Q: The target is phenylalanine-4-hydroxylase from Alphaproteobacteria: MVKESSYTAKLPGPDGLYAYTAEEDAIWGELYERQLKLLTNMACREYLDGVKTLGLKADKVPQLLDVNRRLNETTGFGVEGVPALIPPSRFYELLSQGKFPLATFLRRREHIDYIEEPDLFHEVFGHCPLLTNQSYANFVRHFGETAVRLGKGYSWHLFRIFWFTVEFGLINTPEGRRCFGAGIVSSPSEAKAAMEGKACEFRPFDLLDVLRTPYRIDIVQPIYYVIDSFADLEAIVEQDIEALILKAKSLGDFPPAFEAKAS

The starting minibinder is: MFNLDYITPDTSHFYVLMLVAIGLHDADEEEIKKILKKVVSKLGDKEVLKSLLNTLKKYQKEMGKDSMPELDEFIKLLEEVVK

Here is the predicted structure of the unmutated complex.
């Protein structure tokens, strides 16, 4: 029923470079061109500006050294290649250091339309452009710092914050509602669903509400939270996150927007 | 515990692994047993947990134990459950 991942993390050579094949470059280019064309009127300007700032192009898989350099030069953030799944403590530690952990394998062609686990395209194309925005980068670092400070017992709720912002956030702009979450910008089906708005609910961002909202990662999302600015998102870390998590636990979860199956 | 209630046999492999990793991070030893029993009950076997264990051991072999010392405790807990 459940199978081992068929992907293995790539390791860098002594020069810090990853060896991607010509076929992998072609797959990256197809993913890049398809998704960027779709996002022209769907993603927020800060994300689209970030794609240009990082120098992401269709012709080759980006090297993490180059992505890291561009992030350092803009916001002081960085990236570090890791296996797709790492323990939460390591995940939080890296974020607290201003480093985004990235999967280093690229999906094979049979998975070009869908991959079950995050690959390099999701990580670099999805997560990295917005890290060129200082308010967003500050939020991600402060999220990691908060998670490290709080320690055990908070991860179920902390990942709800991460999910409804970094992965699946939307933002109000003068041109209308736009997407910025990595899971949206890296997925054609998610981007279309979020922008069409026919099978989902849009809620104004509220940290306590987010903390009370259950989610699943393996479905097109039925709920999106919408921020008004990245400065507002950055201000989340000024709140007493621990007290809000404890309050959310006391109040209990909202009913899931997805069906729970009978046991 | 919270998101674990929504696991079904059709839930993706990666999602199950992510939920287990989060749950084990937050849990004490008694709670770990409850989490892992719930996963086994929802999936009907221990194969997802054995898959997680193999993945983590493969990571250590490839990256070296010093790259992520936190992993040793996680592996030990998981080994105890999949026996």

A: All structures and binding effects here are computed predictions, not experimental findings.

Q: Does I22->L, in the binder's first helix, reduce binding?

A: Yes, it is predicted to. Both side chains lie against target W156 and F159, but leucine trades S155 for P88. Since both are hydrophobic, isoleucine's shape probably fits better. The starting design remains the baseline.

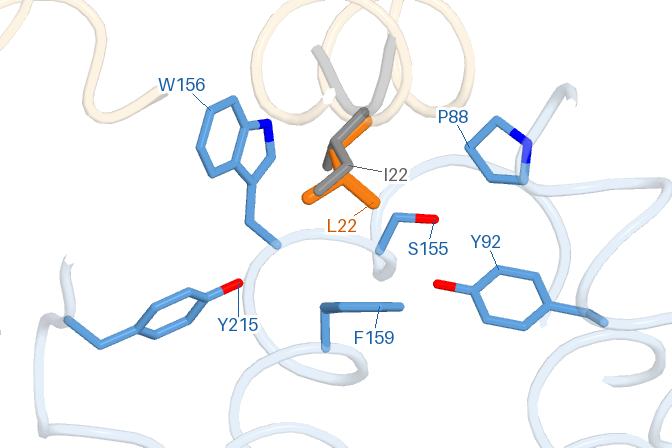
I22->L, with the old side chain gray, the new one orange, and target residues including P88, W156 and F159 blue. Here and below, any dashes link polar atoms that lie close in one sampled model; the text goes by what most predictions agree on, which may be fewer bonds.

Q: Can I make H25->T, further along that helix, without losing binding?

A: No, predicted binding drops sharply. Histidine rests against target P88, S89 and K152 and hydrogen-bonds to S155. Threonine may be too short to span them, though this variant has no reliable modelled placement. H25 stays.

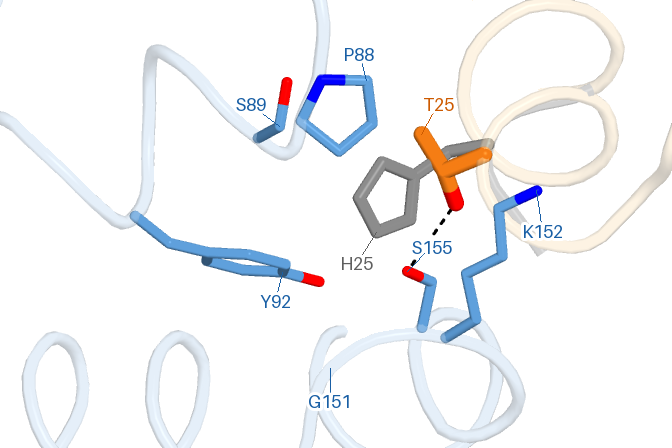
H25->T beside target P88, S89, K152 and S155.

Q: Would L17->I, also in helix 1, hurt binding?

A: No real effect is predicted. Leucine only grazes target L85, while isoleucine settles against it, and binder T8 picks up target A260. The added contact brings no clear benefit, so the baseline stands.

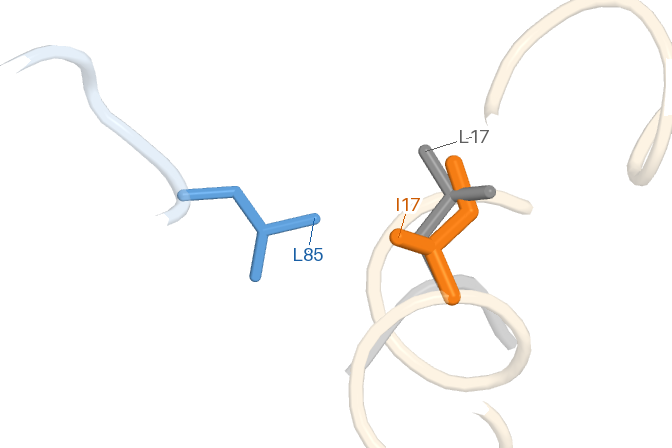
L17->I beside target L85.

Q: Quick check on G23->Y in helix 1: gain, loss, or wash?

A: A predicted loss, so G23 stays. Glycine just brushes target W156, and there may be no room for a ring. The variant's position on the target is too uncertain to confirm that.

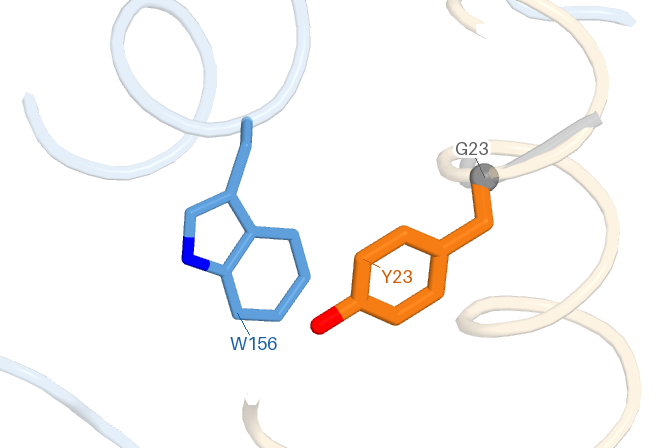
G23->Y beside target W156.

Q: Any binding penalty from D10->E, in the binder's opening loop?

A: None predicted, and no bonus either. Aspartate skims target K261, and glutamate, longer but equally charged, makes only glancing contact with M1 and K261. The baseline keeps D10.

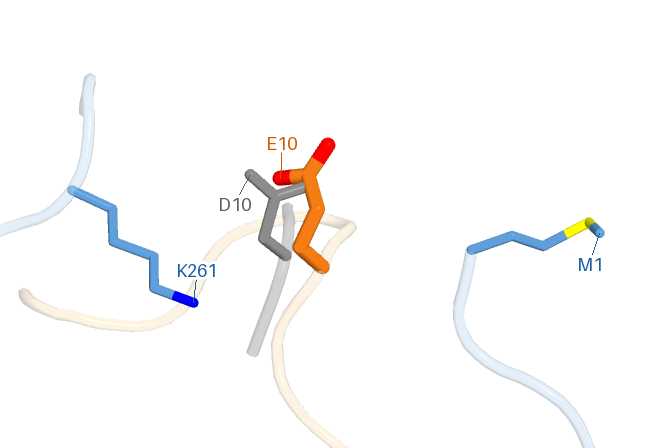
D10->E with target M1 and K261.

Q: Does E62->V, in helix 3, reduce binding?

A: No, predicted binding holds. Neither side chain touches the target consistently in this arrangement, which may be why losing the charge matters little. The replacement is not kept.

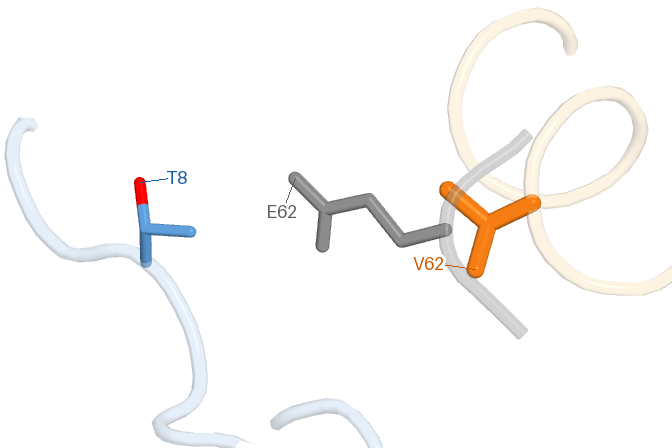
E62->V with target T8.

Q: Can I make S12->N, just before helix 1, without losing binding?

A: Yes, binding is expected to hold steady. Both residues touch target E116 and hydrogen-bond through their backbone to D218. Asparagine adds a bond to the E116 backbone and packing against D218, without evident benefit. S12 stays.

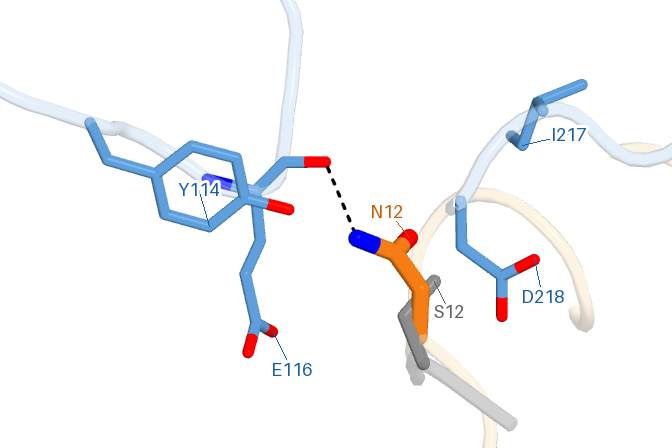
S12->N beside target E116 and D218.

Q: Would the loop replacement S67->R hurt binding?

A: No, the predictions show little change. Serine has no lasting target contact. Arginine brings a positive charge near target R90, also positive, but any repulsion seems tolerated. The baseline is unchanged.

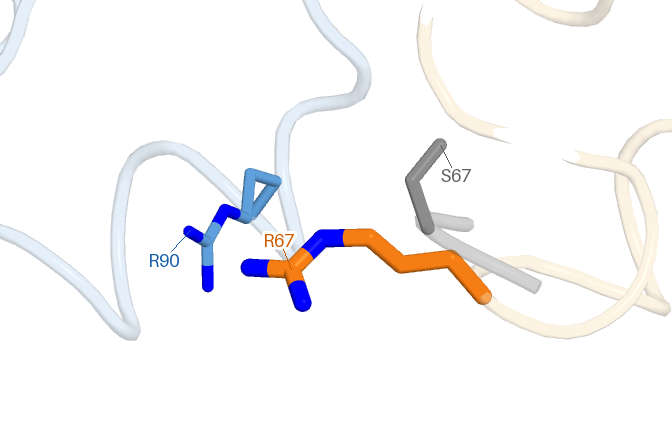
S67->R near target R90, with the old binder overlaid on the new pose.

Q: And N54->L in helix 3: gain, loss, or wash?

A: A predicted wash. Asparagine grazes target E4 and leucine grazes K3 and E4, perhaps too lightly for polarity to matter. N54 stays.

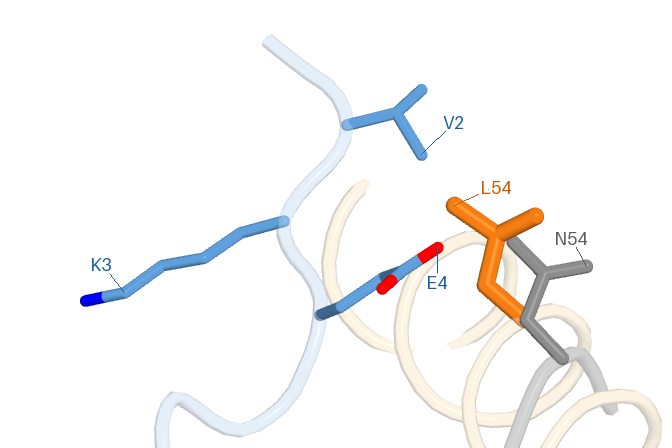
N54->L near target V2, K3 and E4.

Q: Any binding penalty from H25->W?

A: Yes, a predicted penalty, so it is set aside. The larger ring may not fit where histidine meets target P88, S89 and S155, but there is no dependable structure to show it.

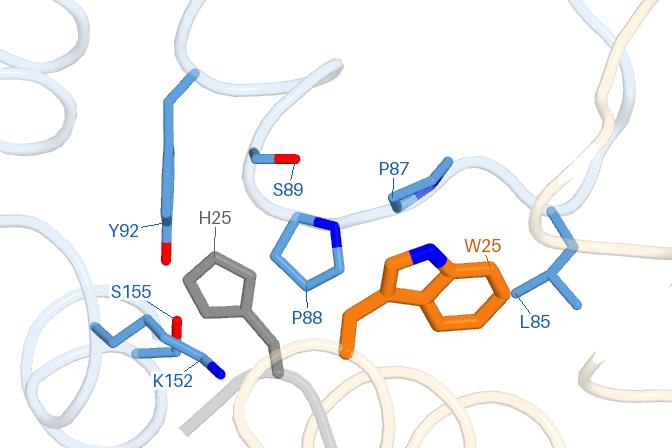
H25->W among target P88, S89, Y92 and S155.

Q: Does H25->M reduce binding?

A: Yes, computed binding falls, and the binder's placement is uncertain. With threonine, tryptophan and methionine all behind, the site seems to prefer histidine's compact, hydrogen-bonding ring. The baseline keeps it.

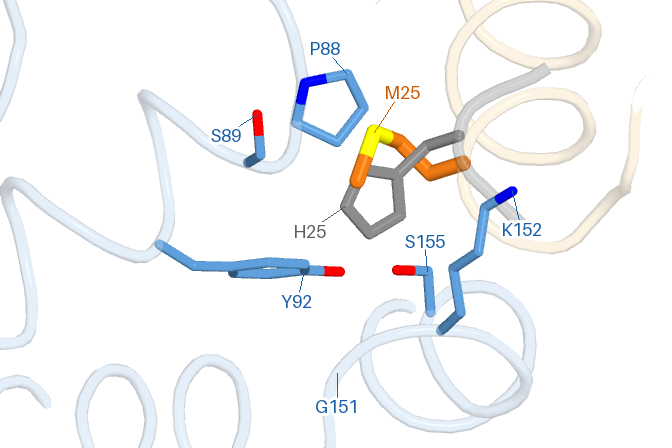
H25->M among target P88, S89, K152 and S155.

Q: Can I make H13->A, at the start of helix 1, without losing binding?

A: Yes, predicted binding improves greatly. Histidine lies against target V2, K3 and E4, with hydrogen bonds to K3 and E116. Alanine has just a backbone-to-backbone bond with K3, and the binder shifts. Binder N3 gains target Y215, binder F14 trades target I217 for A84, and binder Y15 trades target Y215 and R216 for E116. Removing bulk plausibly lets the whole binder seat better. This variant becomes the baseline.

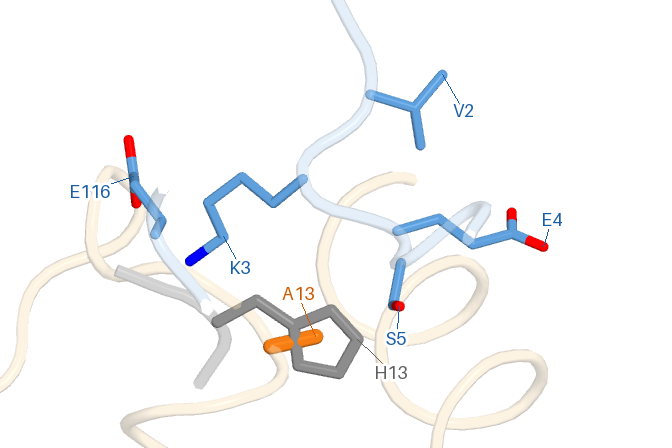
H13->A with target V2, K3, E4 and E116.

Q: Would Y15->A, in helix 1 of that baseline, hurt binding?

A: Yes, it's predicted to hurt. Tyrosine covers target E116, I217 and D218, whereas alanine reaches only I217. New contacts elsewhere apparently cannot replace the ring's broad surface. Y15 stays.

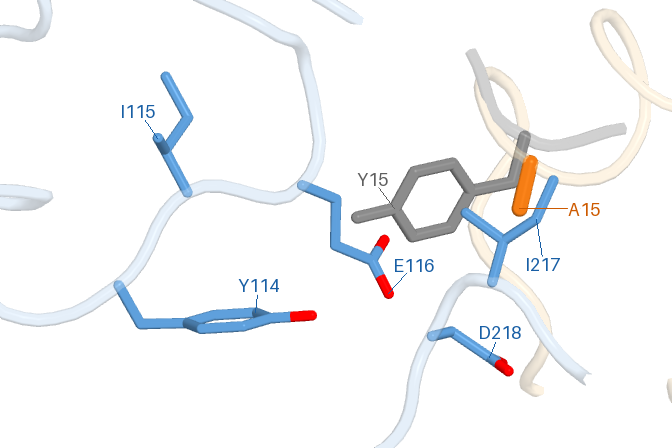
Y15->A beside target E116, I217 and D218.

Q: What about L17->F: gain, loss, or wash?

A: A large predicted loss. Phenylalanine presses on target L85, which leucine hardly reaches, but binder F2 loses target H157, and binder N3 loses its packing and hydrogen bond with target Y215. Since isoleucine is tolerated on the earlier baseline, the ring's bulk may be pushing the binder out of place. L17 stays.

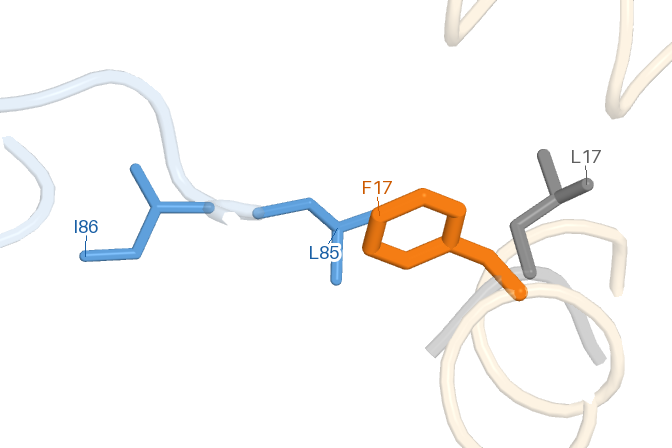
L17->F beside target L85 and I86.

Q: Any binding penalty from N3->E, in the opening loop?

A: None; it's a predicted bonus. Asparagine touches target W156 and Y215 and hydrogen-bonds to the Y215 backbone. Glutamate gives up W156, keeps both Y215 interactions and forms a salt bridge with target R160. That charge pairing is the likely reason, though contacts elsewhere also change. N3->E joins H13->A in the baseline.

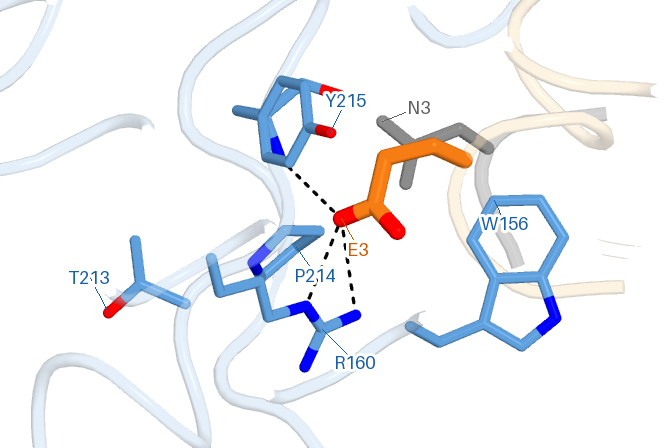
N3->E with target W156, R160 and Y215.

Q: Does F14->H, in helix 1, reduce binding?

A: Yes, modelled binding weakens. Both rings meet target A84, E117 and P118, so those contacts don't explain it. Histidine's polarity may suit the patch less well, and binder T55 and K58 lose contacts with target S5. F14 stays.

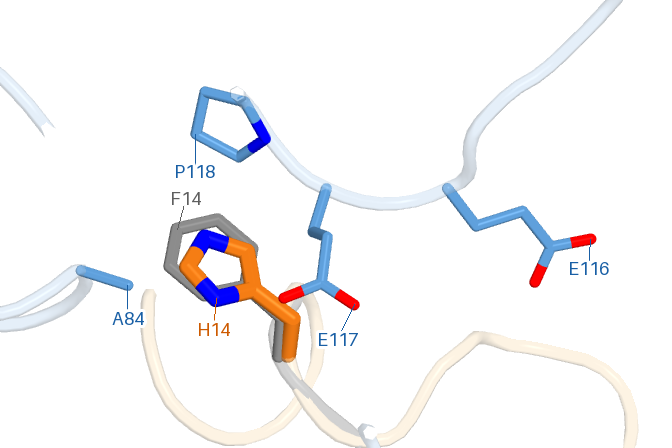
F14->H beside target A84, E117 and P118.

Q: Can I make D10->W without losing binding?

A: No, predicted binding falls steeply. In this baseline, aspartate hydrogen-bonds to the backbone of target M1, a residue that tryptophan merely brushes. Hydrogen bonds from binder S12 to target E116 and from binder D26 to target S155 also disappear. Glutamate is tolerated in the starting design, so an acidic side chain may suit this spot better than a bulky ring. D10 stays.

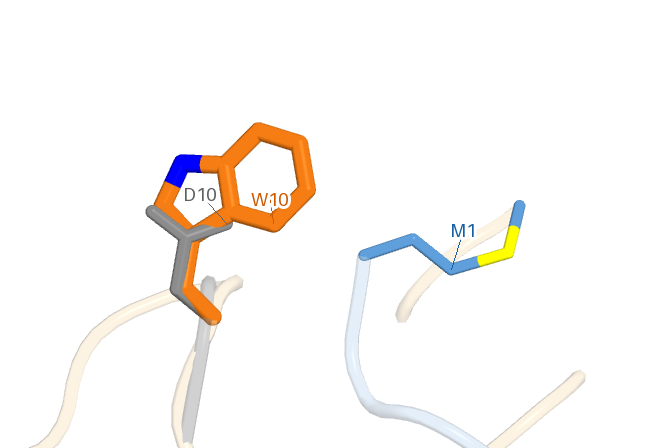
D10->W beside target M1.

Q: Which variant is best overall?

A: The one carrying H13->A and N3->E, which is predicted to bind far better than the start and has a confidently modelled interface: MFELDYITPDTSAFYVLMLVAIGLHDADEEEIKKILKKVVSKLGDKEVLKSLLNTLKKYQKEMGKDSMPELDEFIKLLEEVVK

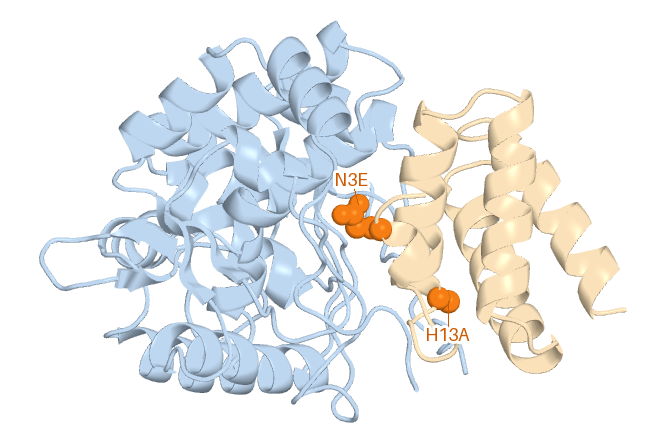
The final complex, with the target pale blue, the binder pale orange, and the side chains from N3->E and H13->A as orange spheres.

Q: What does this target want from a binder?

A: The predictions favor a helix that lays hydrophobic and aromatic side chains across it. Binder F14 meets target A84 and P118, binder Y15 covers target E116, I217 and D218, and binder I22 fits against target W156 and F159. Binder position 25 prefers histidine, beside target P88 and S89. Binder M18 and L19 add packing, and binder D26 hydrogen-bonds to the target backbone from G153 to S155, though no variant tests those positions.

They also favor a small residue at binder position 13, next to the target's N-terminal segment, and acidic side chains at 3, facing target R160, and at 10, near target M1. The replacements at binder positions 12, 54, 62 and 67 make little difference, at least in the starting arrangement.

What the predictions disfavor in the binder is a large ring at 10, 17 or 23, trimming Y15, a more polar ring at 14, and replacing H25 or I22, even with a side chain as similar as leucine is to isoleucine.